Nanobody mutations at a helical site on ClpS

The site on the ATP-dependent Clp protease adapter protein ClpS from Nitrospirota poses a problem of mixed chemistry. Its helices present flexible methionines and branched hydrocarbon side chains alongside acidic, basic and histidine residues, so a binder has to cover nonpolar surface without stranding a charge. The binder here is a nanobody of 114 residues. All structures and effects on binding are computed rather than measured, and they may be mistaken.

Target sequence: MTPLLLPDTRIESREDSQIEQIPLYKIIFLNDDVTTMDFVVKILILVFKREKMTAVRLMLDVHHNGSAVVDVMPLEQAEFRQQQTHSMARKAGYPLRCIIEPA

Starting nanobody: QVQLVETGGGLVQPGGSLRLSCTASGFTGSIIFATWYRQAPGKQRELVAVIMGIDGEPNYTDSVRGRFTISRDNTKNMVYLQMNSLKPEDTAVYYCNVVGNKSWGQGTQVTVSS

A model of the two together, with the target as the first chain:
């Protein structure tokens, strides 16, 4: 009977708290006088996966304060969501902008 | 300039009810977007309820859902907040905001206390 030799493919997981060195970036929506409130809420729900009441609160923060941080994520993800936001806004005829800054 | 006047606050026992009113003046047109905020002592102003869109769909924070009802009357440029089953943690100054106005009214004090 041939002994069964099993490879050790078990990958030990480590606590993520010791590996949290991935830089995070803020996504900041900028207020403008053309983009509608309904459209901003739609973007926050569809692109940023925000619950509706949170999306409304963030939209109102942008309106009242001129800008607001709407999410935080790694750079590549932030750039992807920024491009989605700008593309959807321009297709709808809106000048909506969001910017990315280190957290 | 849009001016906002909140009324209807007062002192009420736990379990009681109040109806807040918001009169918006200084503009023409319909209220498509209206909100109520509150600010408790030592805390930041927080969104409580919103009504938005042509069909007037309301939405609420979890702490007031089922107890508070936002409504509007576009024939009078009025917004209302019916508050039922009031709790001590509802104690705050309540502010309305309409049409995204950047200025605030004086608010109306709601105090829930035995």
């Amino acid at each position: 009977m041939t002994p069964l030799l099993l490879p050790d493919t078990r990958i030990e997981s480590r606590e993520d708290s010791q590996i949290e060195q991935i830089p995070l970036y803020k996504i900041i929506f900028l207020n403008d006088d053309v983009t509608t409130m309904d459209f901003v809420v739609k973007i926050l729900i569809l692109v940023f996966k925000r619950e509706k009441m949170t999306a409304v609160r963030l939209m109102l923060d942008v309106h009242h304060n001129g800008s607001a941080v709407v999410d935080v994520m790694p750079l590549e993800q932030a750039e992807f969501r920024q491009q989605q936001t700008h593309s959807m806004a321009r297709k709808a005829g809106y000048p909506l902008r969001c910017i990315i800054e280190p957290a | 300039q849009v001016q906002l006047v909140e009324t209807g606050g007062g002192l009420v026992q736990p379990g009681g009810s109040l109806r807040l009113s918001c009169t918006a003046s200084g503009f023409t047109g319909s209220i498509i977007f209206a909100t109520w905020y509150r600010q408790a002592p030592g805390k930041q102003r927080e969104l409580v309820a919103v009504i938005m869109g042509i069909d007037g769909e309301p939405n609420y924070t979890d702490s007031v859902r089922g107890r508070f009802t936002i409504s509007r009357d576009n024939t009078k440029n009025m917004v209302y907040l019916q508050m039922n089953s009031l709790k001590p943690e509802d104690t705050a100054v309540y502010y309305c905001n309409v049409v995204g106005n950047k200025s605030w009214g004086q608010g109306t004090q709601v105090t829930v206390s035995s």

Numbering is sequential along each chain and follows no antibody scheme. Mutations are always in the binder, and each mutant is built on and compared with the running best, initially the starting design.

In the starting model, binder F33 in CDR1 rests against target M37, M59 and L60. In CDR2, V50 meets target M53 and V56, M52 lies against target D38, N59 touches target M53, and E57 forms a salt bridge with target K52. Framework L47 contacts target M53, R57 and L60, and framework W104 meets target H64. The backbone of G100 in CDR3 hydrogen-bonds to target H63.

M52→Y/N101→L underperforms the starting design by a wide margin in silico. Binder M52 originally adjoins target D38, while N101 only grazes target H64. The mutant cannot be placed reliably, so its contacts offer no explanation, although a rigid phenol may fit less readily than a flexible methionine.

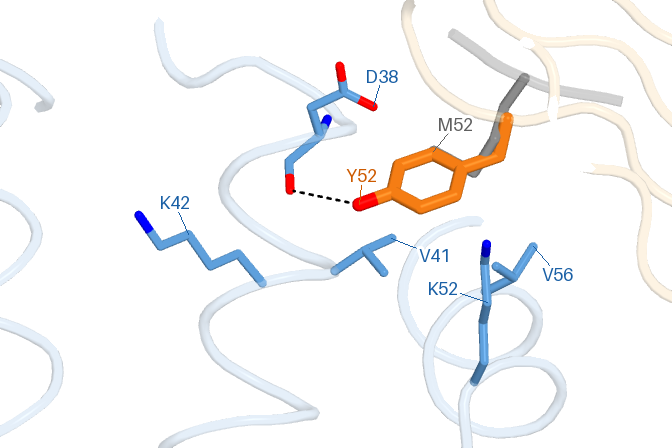
M52→Y near target D38, V41, K42, K52 and V56, with the old side chain gray, the new one orange and target residues blue. Throughout, dashed lines are the polar contacts of just the one model drawn; the text counts only contacts that most of the models share.

Predicted affinity is lower for V50→Y/N59→Q. Both CDR2 positions originally touch target M53, with V50 also reaching target V56. Each side chain grows, which could crowd this helix, but the binding mode is too uncertain to confirm that.

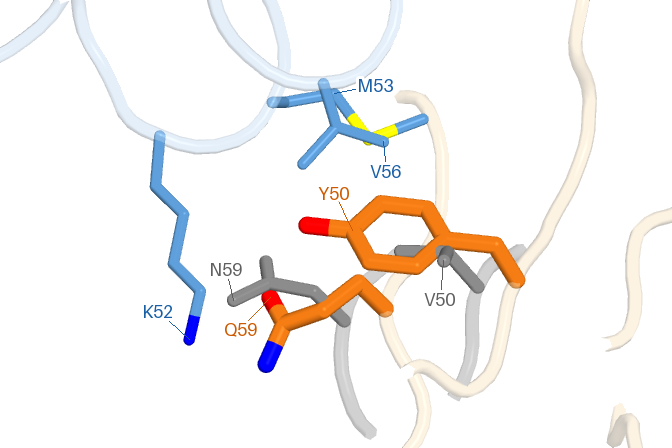
V50→Y/N59→Q with target K52, M53 and V56.

F33→L/V50→T is predicted to be damaging. It removes the binder ring that spans target M37, M59 and L60 and puts a hydroxyl beside target M53 and V56. Either change could weaken nonpolar packing, and again no dependable pose emerges.

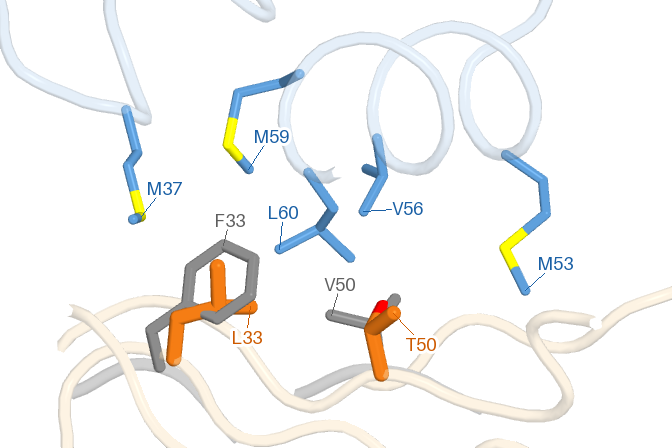
F33→L/V50→T with target M37, M53, V56, M59 and L60.

I54→E/N59→I greatly outperforms the starting design in silico and becomes the running best. Binder residue 54 has no stable contact before or after, whereas I59 keeps asparagine's contact with target M53 and adds target K52. A hydrocarbon plausibly suits the methionine and the lysine's aliphatic stem better than an amide does, though the two mutations are not separated. Binder F33 also gains target V56, L47 leaves target R57 and L60, and G100 loses its hydrogen bond.

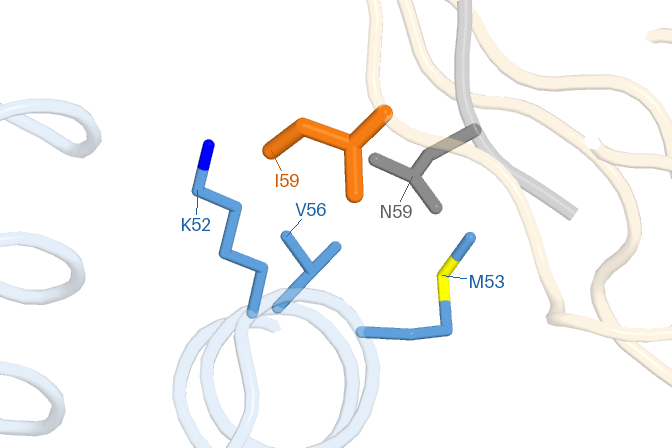
N59→I with target K52, M53 and V56.

F33→W/M52→F/I59→V underperforms the running best in silico. Binder W33 retains the phenylalanine's partners, extends to target V41 and hydrogen-bonds to target D38. However, F52 only skims target D38 and V56, where methionine lay against D38 and V41. Binder V59 still meets target K52 and M53, but V50 and T61 lose M53. The gains around the indole may not repay these losses.

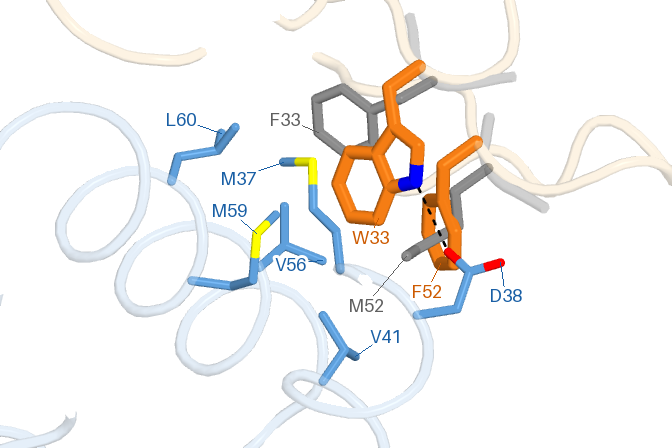
F33→W/M52→F with target M37, D38, V41, V56, M59 and L60.

D55→N/G100→A is predicted to be advantageous, and both mutations are carried forward. In CDR3, glycine only brushes target H64, whereas alanine sits against target H63 and makes a backbone hydrogen bond to H64. Its methyl group may steady the loop. Binder residue 55 has no persistent contact in either form, although removing its negative charge could also contribute.

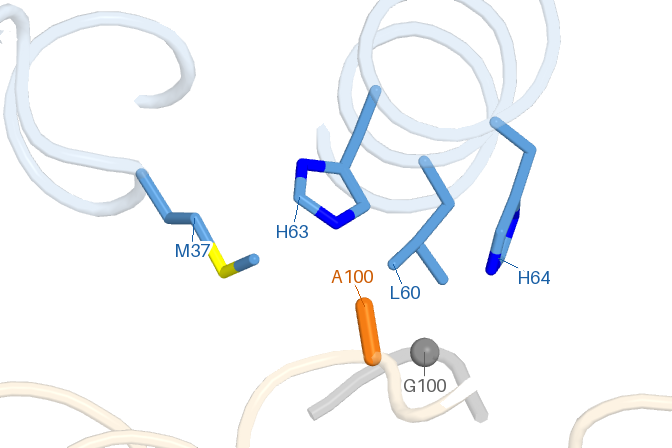
G100→A with target M37, L60, H63 and H64.

With F33→I/I59→N, predicted affinity is much lower. Binder I33 keeps target M37 but gives up V56, M59 and L60, and N59 holds target K52 without M53. Binder M52 also loses target D38, and A100 its hydrogen bond. Nonpolar coverage thus shrinks at two places together, a likely cause of the drop.

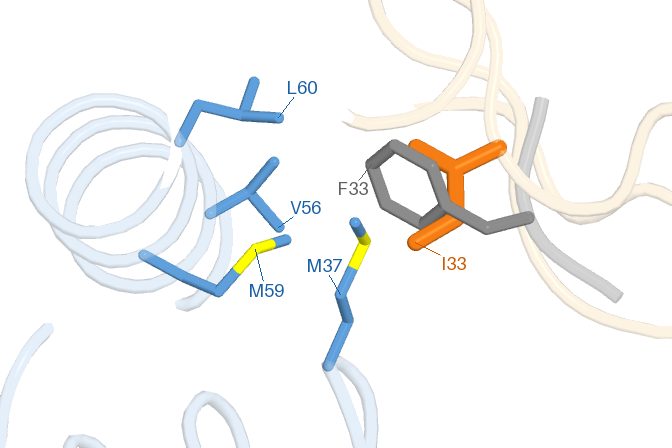
F33→I with target M37, V56, M59 and L60.

F33→M/G53→T/A100→F is predicted to be severely damaging. Binder M33 reaches target M37 and L60 but misses V56 and M59, and T53 loses glycine's faint contact with target D38. Binder F100 touches target M37 and H63 without alanine's backbone bond to H64. The added ring in CDR3 apparently does not compensate for these losses.

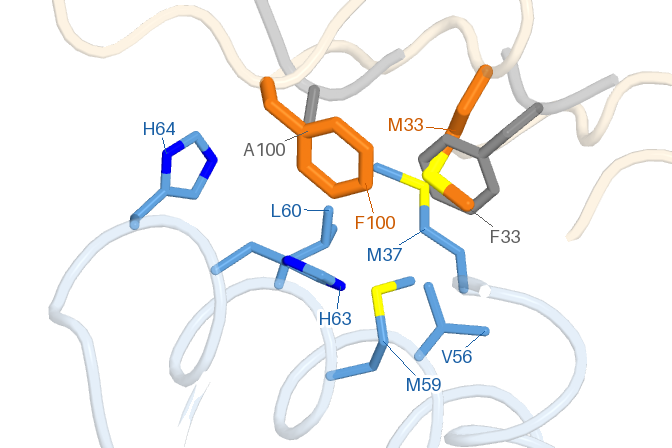
F33→M/A100→F with target M37, V56, M59, L60, H63 and H64.

V50→F/M52→Y falls far short of the running best in silico. Two rings replace the binder side chains that cover target M53 and V56 and target D38 and V41, respectively. Crowding is a reasonable guess, but the model settles on no trustworthy arrangement.

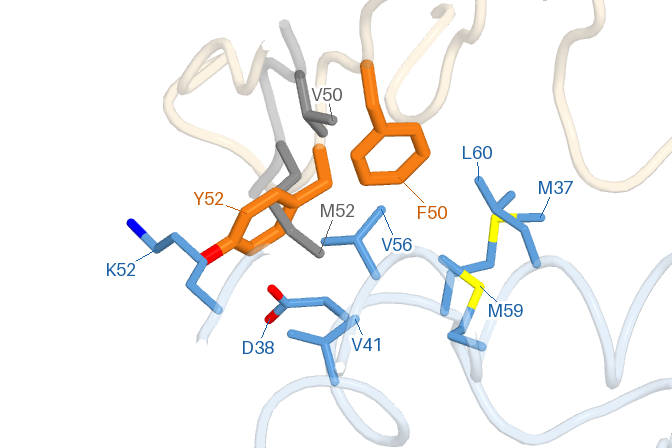
V50→F/M52→Y with target M37, D38, V41, K52, V56, M59 and L60.

Predicted affinity drops sharply with I59→L/A100→K. Binder L59 retains target K52 but loses M53. The new lysine hydrogen-bonds to the backbone of target D32, and its own backbone bonds to target H63 instead of H64. Meanwhile, binder V50 loses target M53, and M52 loses target D38 and V41. This suggests a shifted pose that buys polar contacts at the expense of CDR2 packing.

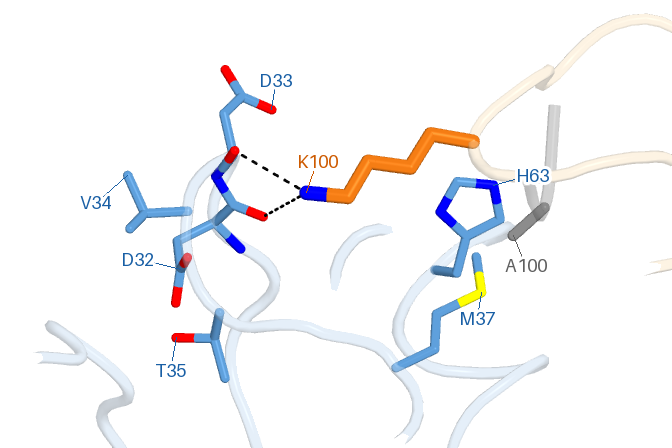
A100→K with target D32, D33, V34, T35, M37 and H63, the old binder overlaid on the new pose.

F33→Q/V50→L/K102→S underperforms heavily in silico. It puts a polar amide in place of the binder's phenyl ring, enlarges the valine facing target M53 and V56, and shortens the CDR3 lysine that lies along target H64. With no credible pose, the loss cannot be traced to particular contacts.

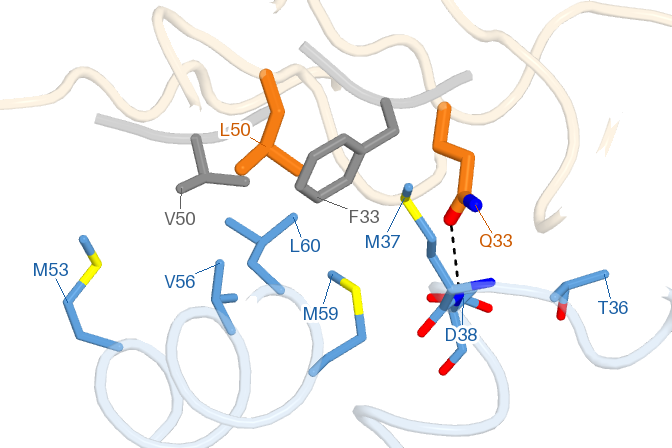
F33→Q/V50→L with target T36, M37, D38, M53, V56, M59 and L60.

F33→W/M52→W/I59→M has lower predicted affinity than the running best. Binder W52 hydrogen-bonds to target D38 and touches V41, K52 and V56, and binder M59 adds target V56 to isoleucine's partners. However, W33 loses target L60, T61 loses target M53, and A100 no longer bonds to target H64. The larger side chains may gain local contact while displacing the rest of the interface.

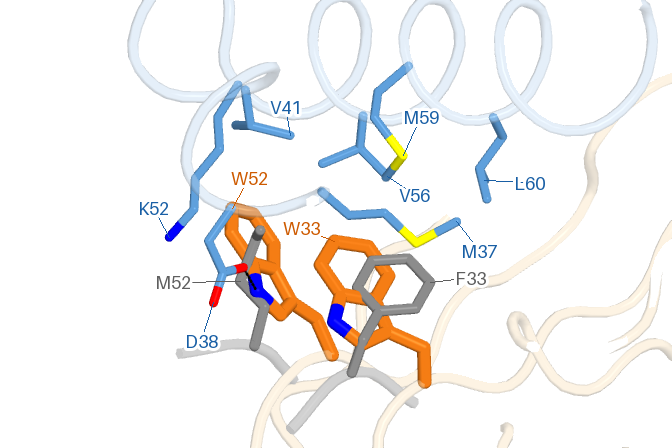
F33→W/M52→W with target M37, D38, V41, K52, V56, M59 and L60.

F33→I/V50→M is predicted to be highly damaging. Both new binder residues are hydrophobic, like those they replace against target M37, M53, V56, M59 and L60, yet the complex has no well-defined pose. Shape probably matters here as well as hydrophobicity.

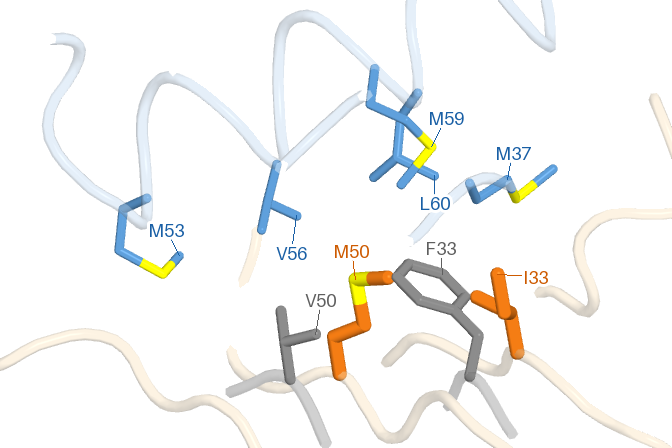
F33→I/V50→M with target M37, M53, V56, M59 and L60.

G53→P/P58→T/N101→T outperforms the running best in silico and replaces it. Binder P53 lies against target M37, where glycine only grazed D38. Residue 58 stays clear of the target, and T101 makes only marginal contact with target H64. Binder E54 now meets target T36 and forms a backbone hydrogen bond to D38, at the price of bringing two negative charges close. Binder F33 loses target V56, and A100 loses target H63. Proline may hold CDR2 in a favorable shape, but its contribution is not isolated.

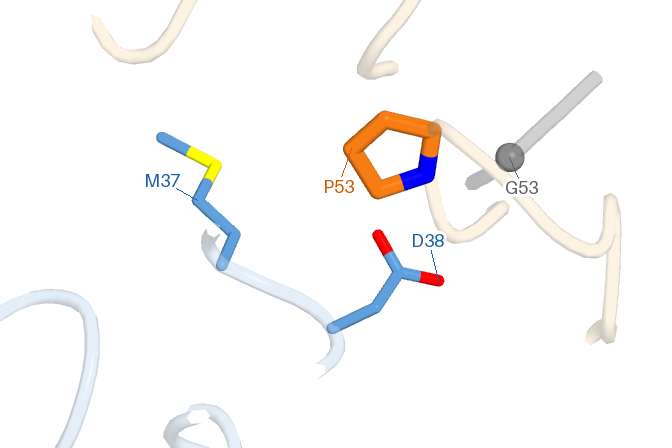
G53→P with target M37 and D38, the old binder overlaid on the new pose.

I31→L/T35→L is predicted to be tolerated, with no clear gain, and is not retained. Neither CDR1 position has a lasting contact beforehand. Afterward, binder L35 just reaches target L60, probably too lightly to matter.

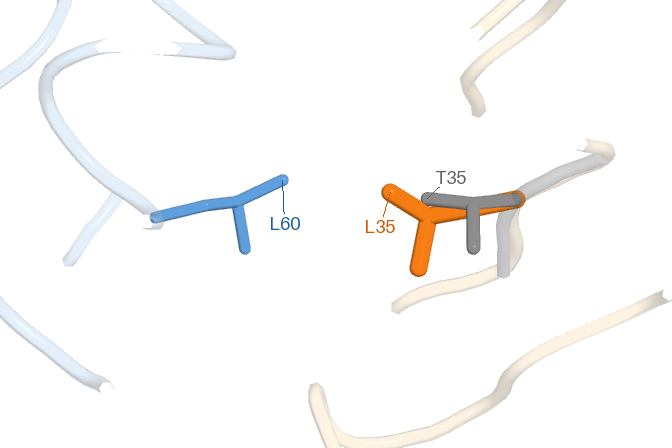
T35→L with target L60.

Predicted affinity is essentially unchanged by I32→Y/T35→L, so the running best stands. Binder Y32, like isoleucine, does not engage the target, and L35 again only brushes target L60. Binder M52 loses its contact with target M37 at no evident net cost.

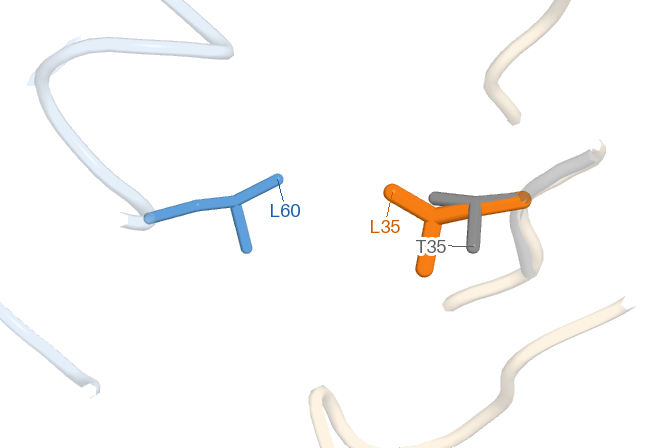
T35→L beside target L60.

F33→M/V50→L/M52→Y greatly underperforms in silico. It alters the binder's contacts with target M37, D38, V41, M53, V56, M59 and L60 all at once. As in every earlier mutant at binder position 50, the pose is unresolved, leaving the structural cause unknown.

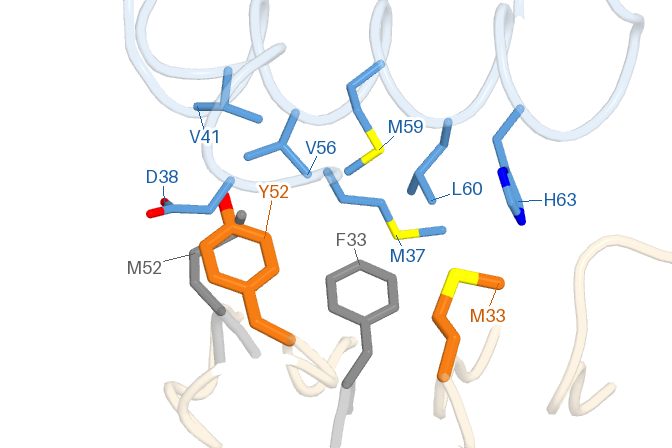
F33→M/M52→Y with target M37, D38, V41, V56, M59, L60 and H63.

T35→L/E57→D performs about as well as the running best in silico and is not carried forward. The shorter binder D57 loses the salt bridge to target K52, while L35 remains at the fringe of target L60. Binder P53 gains target D38, and M52 loses target M37. The salt bridge seems to contribute little, perhaps because water competes for both charges.

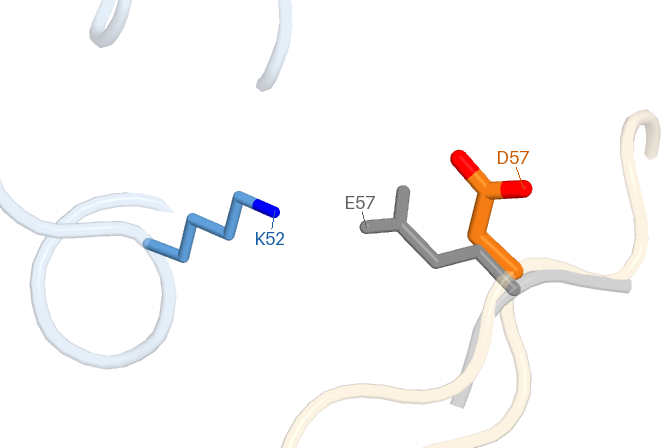
E57→D with target K52.

For F33→V/N55→D/A100→V, predicted affinity is far lower. Binder V33 holds target M37 but cannot reach M59 or L60. Binder N55, which in the running best makes a backbone hydrogen bond to target D38, becomes a negative charge near that carboxylate. Binder V100 loses the bond to target H64 and finds no other partner. Lost packing, repulsion and a lost hydrogen bond could each contribute.

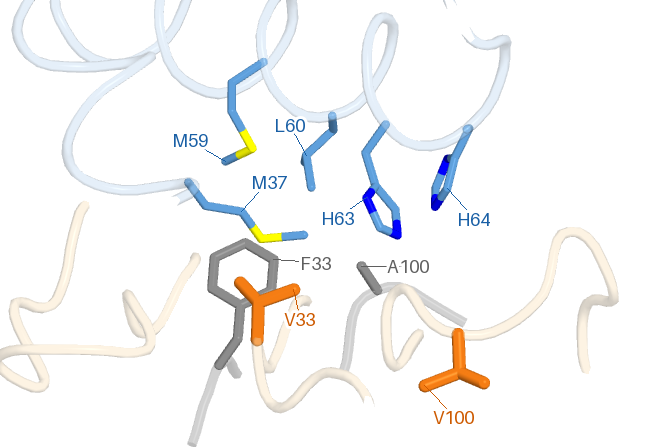
F33→V/A100→V with target M37, M59, L60, H63 and H64.

The best design overall carries G53→P/I54→E/D55→N/P58→T/N59→I/G100→A/N101→T. Its predicted affinity is much higher than that of the starting design, and its interface is modelled with confidence.

Final nanobody: QVQLVETGGGLVQPGGSLRLSCTASGFTGSIIFATWYRQAPGKQRELVAVIMPENGETIYTDSVRGRFTISRDNTKNMVYLQMNSLKPEDTAVYYCNVVATKSWGQGTQVTVSS

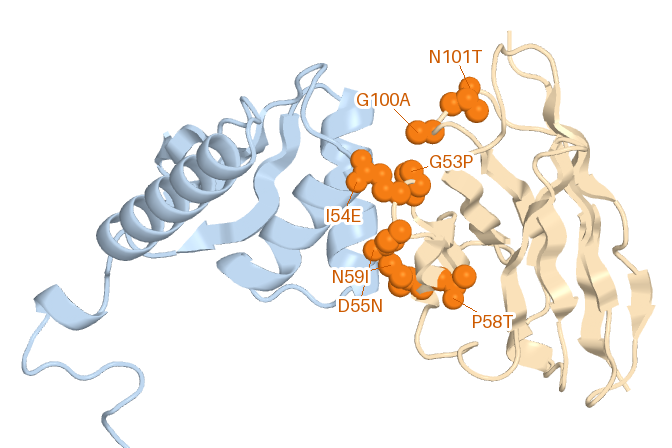
The whole final complex, with the target pale blue, the binder pale orange and side chains that differ from the start shown as orange spheres.

The predictions favor closely fitted nonpolar side chains over the target's methionines. Phenylalanine at binder position 33 spans target M37, M59 and L60. Valine at 50 and leucine at 47 cover target M53 and V56, isoleucine at 59 lies across target K52 and M53, and flexible methionine at 52 reaches target M37, D38 and V41. Every mutant replacing F33, V50, M52 or I59 underperforms in silico, although each carries several mutations, so these preferences are inferred from recurring patterns.

Around this core, the models favor backbone hydrogen bonds. Proline at binder position 53 rests on target M37, while E54 and neutral N55 bond through their backbones to target D38. A small alanine at 100 accompanies a backbone bond to target H64, which binder K102 also contacts. Binder positions 31, 32 and 35 and the salt bridge from E57 appear less demanding.

The predictions argue against smaller or polar residues at binder position 33, departures from valine at 50, aromatic rings at 52, amides at 59, bulk at 100 and an acid at 55 beside target D38. They also disfavor new hydrogen bonds or larger side chains that come at the cost of the existing fit against the target's helices.